# A nanobody against a HicB-like antitoxin

The surface covered by this nanobody centers on one helix of its target, a HicB-like antitoxin domain-containing protein. The helix presents charged side chains toward one end and a more hydrophobic patch toward the other, with a strand, loops and other helices nearby. Every structure and outcome here comes from computational prediction rather than measurement, and real binding may differ.

Target sequence: MKKKDTYIFPAIVTTESDGITITFPDLEGCITCAYSDDEIMKVSKEALGLHLYGLETDEEIEGKELIPVPSKLNDLKLEKNQATTLVEVYMPVIRQVLDNKSVKKTVTIPNWLDVQAKKYEINFSQLLQESIRNLLQL

Starting nanobody: QVQLVESGGGLVQSGDSLRLSCTASGRDFVYQKIGWYRQAPGKRRELVADIGVLGITIYADSVKGRFTISRDNTKDTVYLQMNSLKPEDTAVYYCNALNVFTGEDYWGKGTQVTVSS

A model of the two together, with the target as the first chain:
Amino acid sequence: MKKKDTYIFPAIVTTESDGITITFPDLEGCITCAYSDDEIMKVSKEALGLHLYGLETDEEIEGKELIPVPSKLNDLKLEKNQATTLVEVYMPVIRQVLDNKSVKKTVTIPNWLDVQAKKYEINFSQLLQESIRNLLQL
Amino acid sequence: QVQLVESGGGLVQSGDSLRLSCTASGRDFVYQKIGWYRQAPGKRRELVADIGVLGITIYADSVKGRFTISRDNTKDTVYLQMNSLKPEDTAVYYCNALNVFTGEDYWGKGTQVTVSS
């Protein structure tokens, strides 16, 4: 199977009265939604990356050409309420998250913080992961 | 099949906080996009917050800055932390799970949140 680090696919953005639907014409079933324009790219990248990960790891498609060649923007037929954009995804980050490989980290925190964290039942692993994702904008 | 159980609803006063939980039973929780929706009597059901498989969060404008959605894949649970509650937040809160690989979705039975003045 040929795995690339980066993929770029066109998405069709359909605006309706109650939301925004994003589809990928080359990828059947790759769909997501947004509720404002500033959400479109982030939800599109997530949907594209997840869909491509599913194609890369699908055991029933082993040995076949799994990922289609992206359409050209000029070849897309758009309705009046539709626009298009190119969406780029970097697959190694997505594979790391979804392959569920964990690494143990040992950290030291002040005792008074540990007491407070336990009082509020804080999940240190989850908090650390969320903080890193936020800092790196992942 | 995935079954969803909401908990944490109740009656609180304006300005209080509540934390809702949505716990999934079944396999493949890590592949579920989880959303919280709410419906007040006589109103249309509306999205409150959504968290994707990769942790991307979406919030309705009416709750931005007050509500926080998070997920714990080790407990198969999504949380909605609701701070600075207002009477307008009174509704039945539902969670929805969408498997992003199969397209199947599931709904919980809902939990009532009531915010008094």

Residues are numbered sequentially along each chain, without an antibody numbering scheme. At the start, the binder's CDR2 loop lies along target Glu39, Lys42, Val43, Glu46 and Leu50, while its CDR3 loop meets target Leu50, Tyr53 and Gly54. Each candidate is made from the working design, meaning the best so far, and is compared with it.

## CDR2 along the central helix

The first candidate changes binder Ile56 to Asn, which is computed to be unfavorable. Isoleucine rests against target Lys42 and Glu46, and its backbone hydrogen-bonds to Glu46. With asparagine, the binder cannot be placed reliably. Lysine and glutamate carry their charges on hydrocarbon stems, so a nonpolar neighbor may suit them better than a short polar amide does. Ile56 stays.

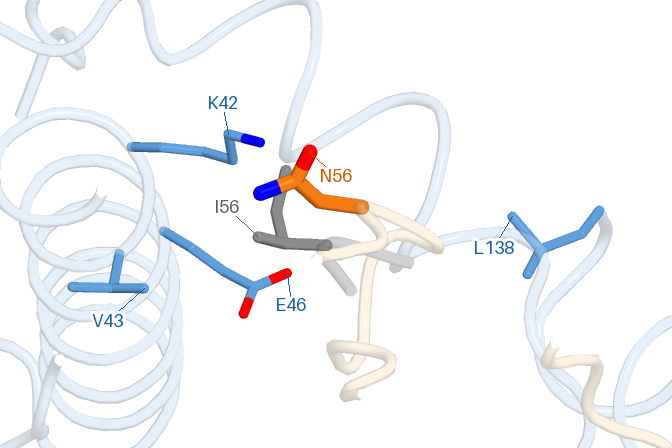
Binder Ile56 to Asn near target Lys42, Val43 and Glu46, with the old side chain in gray, the new one in orange and target residues in blue. Each close-up shows one of several predicted models, with close polar atoms joined by dashes; the discussion ignores those that don't recur across predictions.

Changing binder Gly55 to Ala is computed to be neutral. Either residue only grazes target Glu46, suggesting that a methyl group fits here but adds little. The working design keeps glycine.

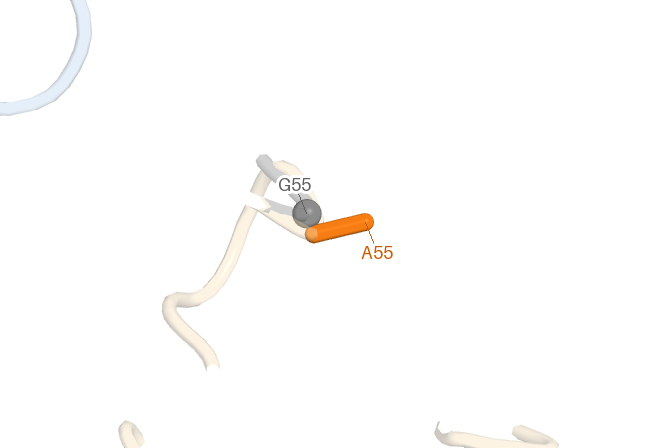
Binder Gly55 to Ala, with the old binder overlaid on the new pose and no target residue close enough to be drawn.

The next candidate pairs binder Gly52 to Tyr with Thr57 to Glu, and the combination is computed to be unfavorable. Gly52 lies just within reach of target Glu46, while the Thr57 backbone hydrogen-bonds to target Lys42. No dependable arrangement emerges for the mutant. A ring could crowd the space beside the glycine, or the added negative charge could be repelled by the helix's glutamates, but the effects cannot be separated. Both mutations are dropped.

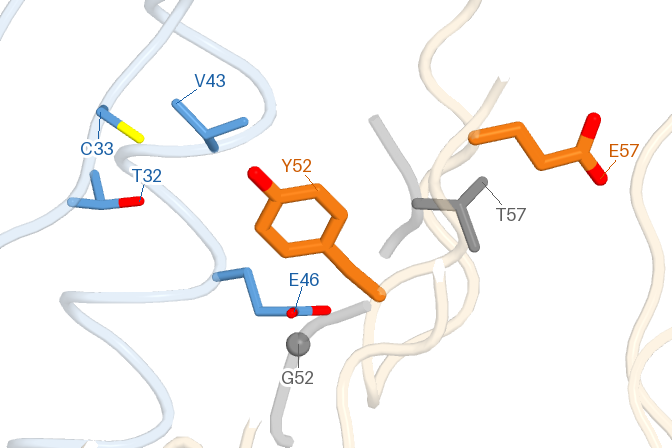
Binder Gly52 to Tyr and Thr57 to Glu, with target Thr32, Cys33, Val43 and Glu46.

For binder Leu54 to Phe, the computed effect is unfavorable. Leucine nestles among target Glu46, Leu50, Ile94 and Val97, with a backbone hydrogen bond to Glu46. Phenylalanine leaves the binder's position uncertain. Since both side chains are hydrophobic, shape is the likelier explanation: a larger, rigid ring may not fit this recess. Leucine is retained.

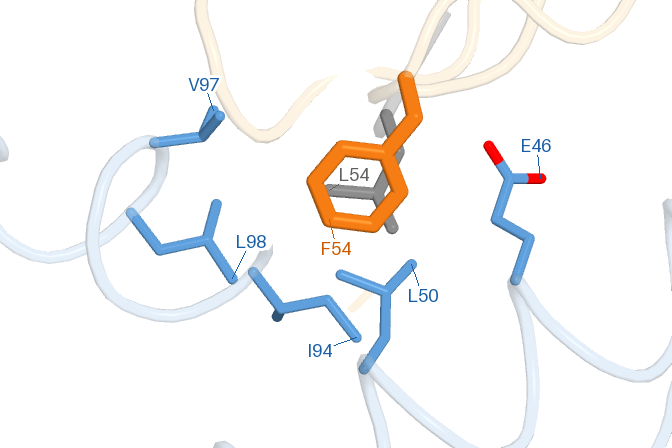
Binder Leu54 to Phe among target Glu46, Leu50, Ile94, Val97 and Leu98.

## CDR3 and CDR2 around target Glu46 and Leu50

In CDR3, binder Val100 to Phe is computed to be favorable. Valine touches target Leu50, and phenylalanine keeps that contact while extending to His51. The broader side chain plausibly covers helix surface that valine cannot reach. Elsewhere, binder Lys64 gains a hydrogen bond to target Ser36. Phe100 enters the working design.

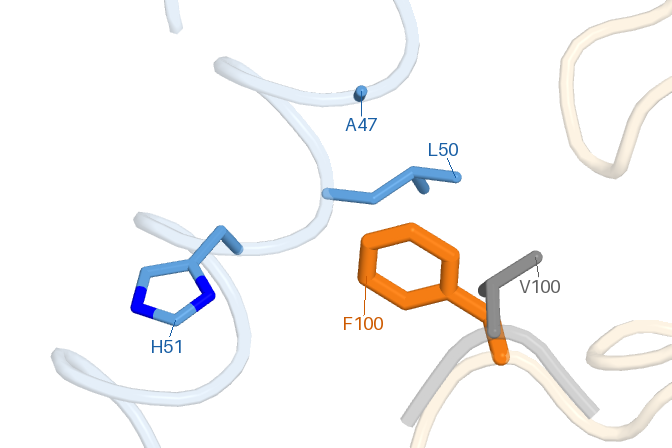
Binder Val100 to Phe beside target Ala47, Leu50 and His51.

Together, binder Ile56 to Ser and Phe100 to Ile are computed to be strongly unfavorable. In the working design, Ile56 lies against target Lys42, Val43 and Glu46, and Phe100 covers Leu50 and His51. The mutant yields no trustworthy complex. Shrinking both side chains may strip packing from both loops, although neither change can be blamed individually. The pair is discarded.

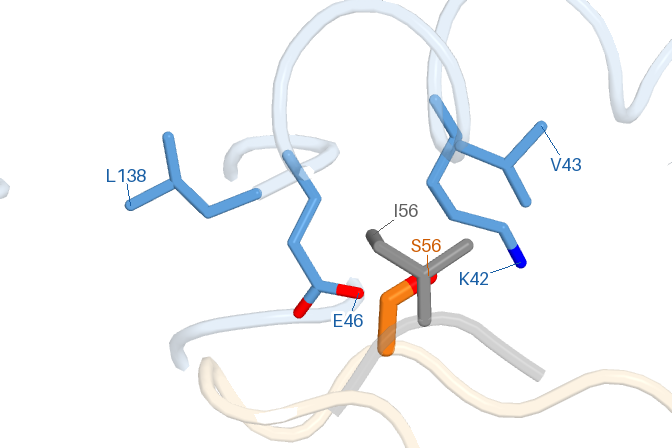
Binder Ile56 to Ser near target Lys42, Val43 and Glu46.

Mutating binder Gly52 to Pro is computed to be highly unfavorable. Glycine has only marginal contact with target Glu46 and the proline variant cannot be positioned with confidence, so contacts do not explain the result. Glycine takes little room and allows unusual backbone angles. A need for either property would fit both this outcome and the earlier tyrosine candidate. Gly52 remains.

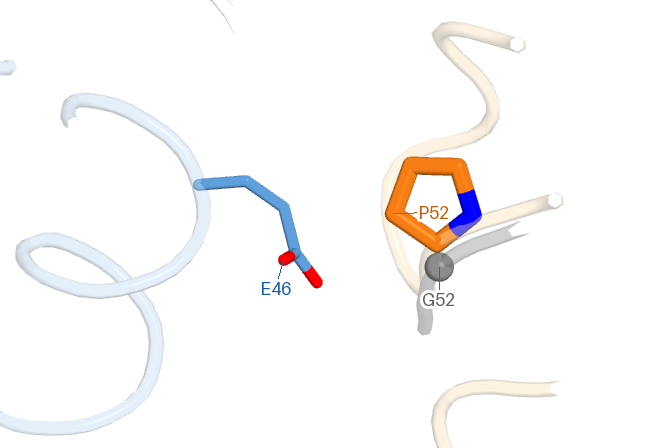
Binder Gly52 to Pro next to target Glu46.

A candidate combining binder Leu54 to Ile with Phe100 to Ile is computed to be very unfavorable. The original residues occupy the recess by target Ile94 and Val97 and the patch at Leu50 and His51, respectively, but where their replacements sit is unclear. Isoleucine branches closer to the backbone than either, which could spoil the fit at one or both sites. Ile100 has appeared only alongside other mutations, so its own cost is unknown. Neither change is kept.

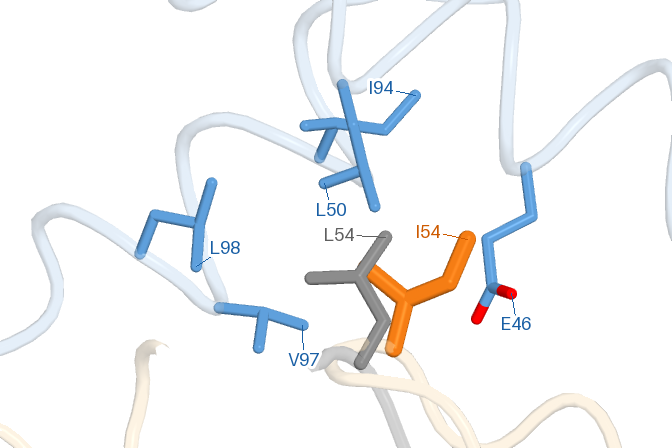
Binder Leu54 to Ile among target Glu46, Leu50, Ile94, Val97 and Leu98.

## The helix from target Glu39 to His51

Binder Tyr59 to Leu makes essentially no computed difference. Both side chains merely brush target Glu39, so the ring and hydroxyl appear to contribute little at this edge of the interface. Tyr59 is left in place.

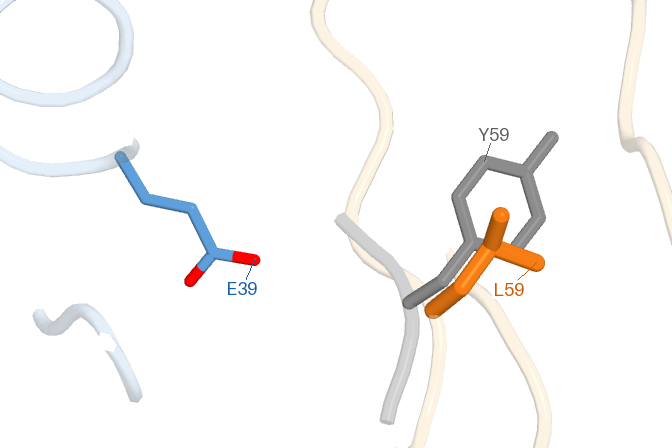
Binder Tyr59 to Leu beside target Glu39.

The mutation of binder Ile56 to His is computed to be strongly unfavorable. Isoleucine's contacts with target Lys42, Val43 and Glu46 give way to a complex too uncertain to interpret. Taken with the asparagine and serine candidates, this suggests that the site prefers an aliphatic side chain to a polar one, despite the surrounding charges. The working design is unchanged.

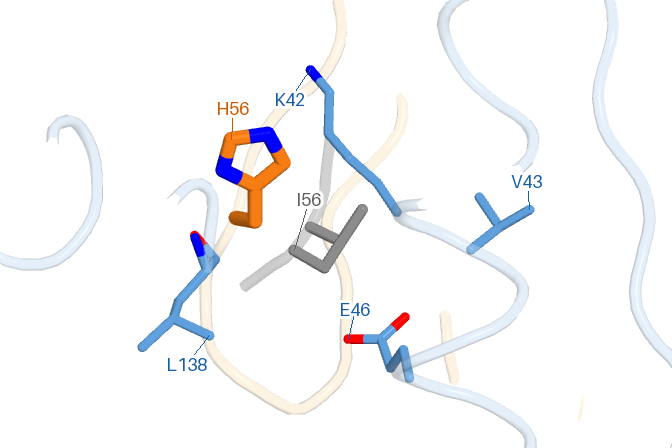
Binder Ile56 to His near target Lys42, Val43 and Glu46.

With binder Phe100 to Met, the computed outcome is about even. Methionine keeps target Leu50, gives up His51 and reaches Glu46 and Ala47 as the binder shifts. Binder Tyr37 gains a hydrogen bond to target Tyr35, binder Leu98 meets target Ile31, and the backbone of binder Phe101 bonds to target His51. In exchange, binder Leu54 loses target Leu50 and Ile94, and binder Tyr31 loses target Leu98. These gains and losses seem to cancel, showing why a mutation must be judged across the whole interface. Phe100 stays.

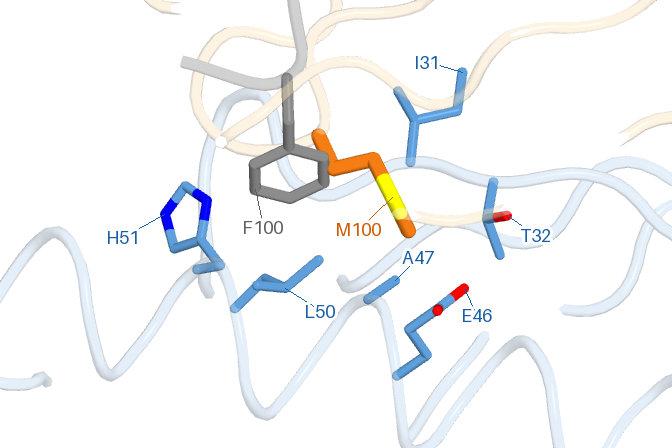
Binder Phe100 to Met with target Ile31, Thr32, Glu46, Ala47, Leu50 and His51.

Enlarging binder Ile58 to Trp is computed to be unfavorable. Isoleucine fits against target Tyr35, Glu39 and Val43, whereas the tryptophan variant has no well-defined placement. Its indole may simply be too bulky for that space, and the mutation is set aside.

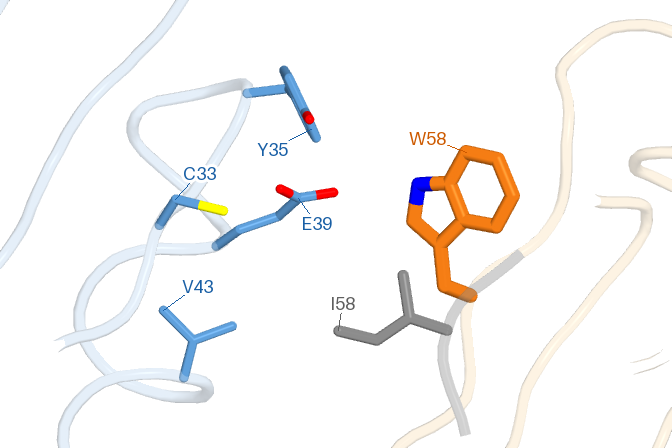
Binder Ile58 to Trp near target Cys33, Tyr35, Glu39 and Val43.

## The binding loops across the helix and neighboring strand

Binder Val53 to Pro and Gly55 to Ala, made together, are computed to be favorable. Proline retains valine's contact with target Leu50 and adds Glu46, while alanine only skims target Glu46 and Arg133. The binder repositions: its Tyr31 moves from target Leu98 onto Leu50 and Gly54, and its Lys33 hydrogen-bonds to target Thr32. The hydrogen bonds from the binder's Ile56 backbone to target Glu46 and from its Lys64 to target Ser36 disappear.

Proline restricts the backbone and may hold CDR2 in a useful shape. The earlier neutral result for Ala55 points toward proline as the main contributor, but that was in a different background, and the two could cooperate. Both are carried forward.

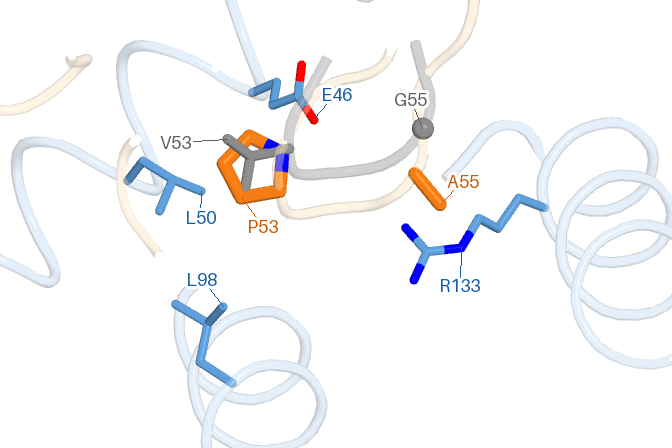
Binder Val53 to Pro and Gly55 to Ala, with target Glu46, Leu50, Leu98 and Arg133.

Pairing binder Ile56 to Val with Phe100 to Tyr is computed to be strongly favorable. In the shifted arrangement, Phe100 already lies against target Thr32, Glu46, Ala47 and Leu50, with a backbone hydrogen bond to His51. Tyrosine preserves all of this and adds a hydrogen bond to Thr32 on the strand, while binder Lys33 loses its bond to that residue. Valine maintains the packing against target Lys42 and Glu46, and the backbones of binder Ala55 and Val56 now hydrogen-bond to Glu46.

The tyrosine hydroxyl may anchor an already well-fitted ring, and the smaller, still aliphatic valine may let CDR2 settle against the helix. Their separate contributions are unknown. Both join the working design.

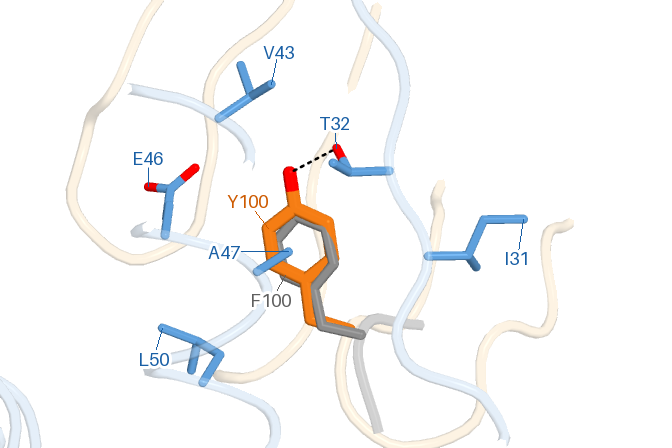
Binder Phe100 to Tyr with target Ile31, Thr32, Val43, Glu46, Ala47 and Leu50.

In CDR1, binder Tyr31 to Ile is computed to be highly unfavorable. Tyrosine spans target Leu50, Tyr53 and Gly54, but isoleucine reaches only Leu50. The backbone of binder Ala55 also loses its hydrogen bond to target Glu46, although binder Tyr100 gains one there. Glycine leaves a flat spot on a helix, which a ring probably covers better than a short branched side chain. Tyr31 is kept.

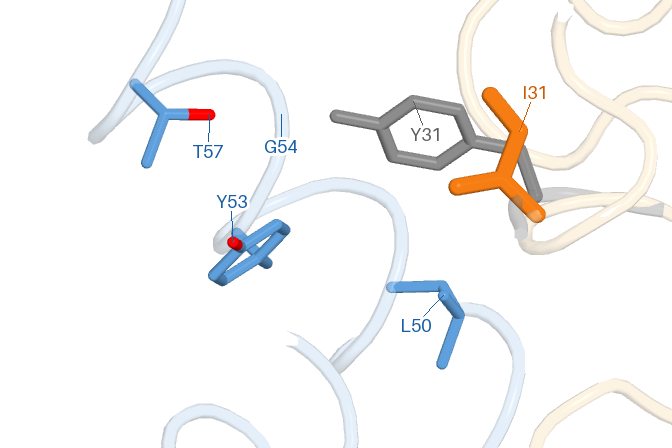
Binder Tyr31 to Ile beside target Leu50, Tyr53, Gly54 and Thr57.

## The interface as a whole

The best design carries Val53 to Pro, Gly55 to Ala, Ile56 to Val and Val100 to Tyr, and is computed to be far more favorable than the starting nanobody.

Final nanobody: QVQLVESGGGLVQSGDSLRLSCTASGRDFVYQKIGWYRQAPGKRRELVADIGPLAVTIYADSVKGRFTISRDNTKDTVYLQMNSLKPEDTAVYYCNALNYFTGEDYWGKGTQVTVSS

Its interface is predicted with confidence and extends into the framework. Binder Tyr37 and Leu47 meet target Tyr35, binder Arg44 forms a salt bridge with target Asp18, and binder Ile69, Ser70, Gln81 and Asn83 lie along the patch formed by target Tyr120, Asn123 and Gln126. These framework positions are untested by mutation, so their importance is unknown.

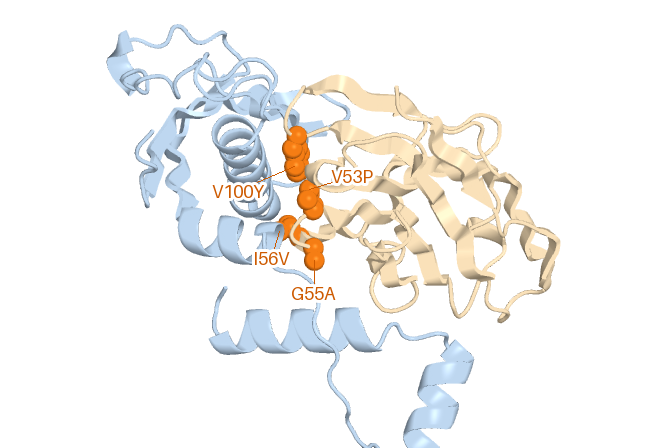
The whole final complex, with the target in pale blue, the binder in pale orange and side chains that differ from the start as orange spheres.

For this target, the predictions favor a binder that covers the central helix with closely fitted, largely nonpolar side chains while its CDR2 backbone hydrogen-bonds to target Lys42 and Glu46. In CDR2, that means leucine at 54, a compact aliphatic residue at 56 and isoleucine at 58, supported by glycine at 52 and the pairing of Pro53 with Ala55. Around target Leu50, they favor longer reach: tyrosine at binder 31, and phenylalanine or methionine over valine at binder 100, with the best result coming from Tyr100 together with Val56. Binder position 59 accepts either tyrosine or leucine. The predictions argue against polar side chains at binder 56, bulky rings at 54 or 58, proline at 52, and replacing the ring at 31 with a short branched side chain.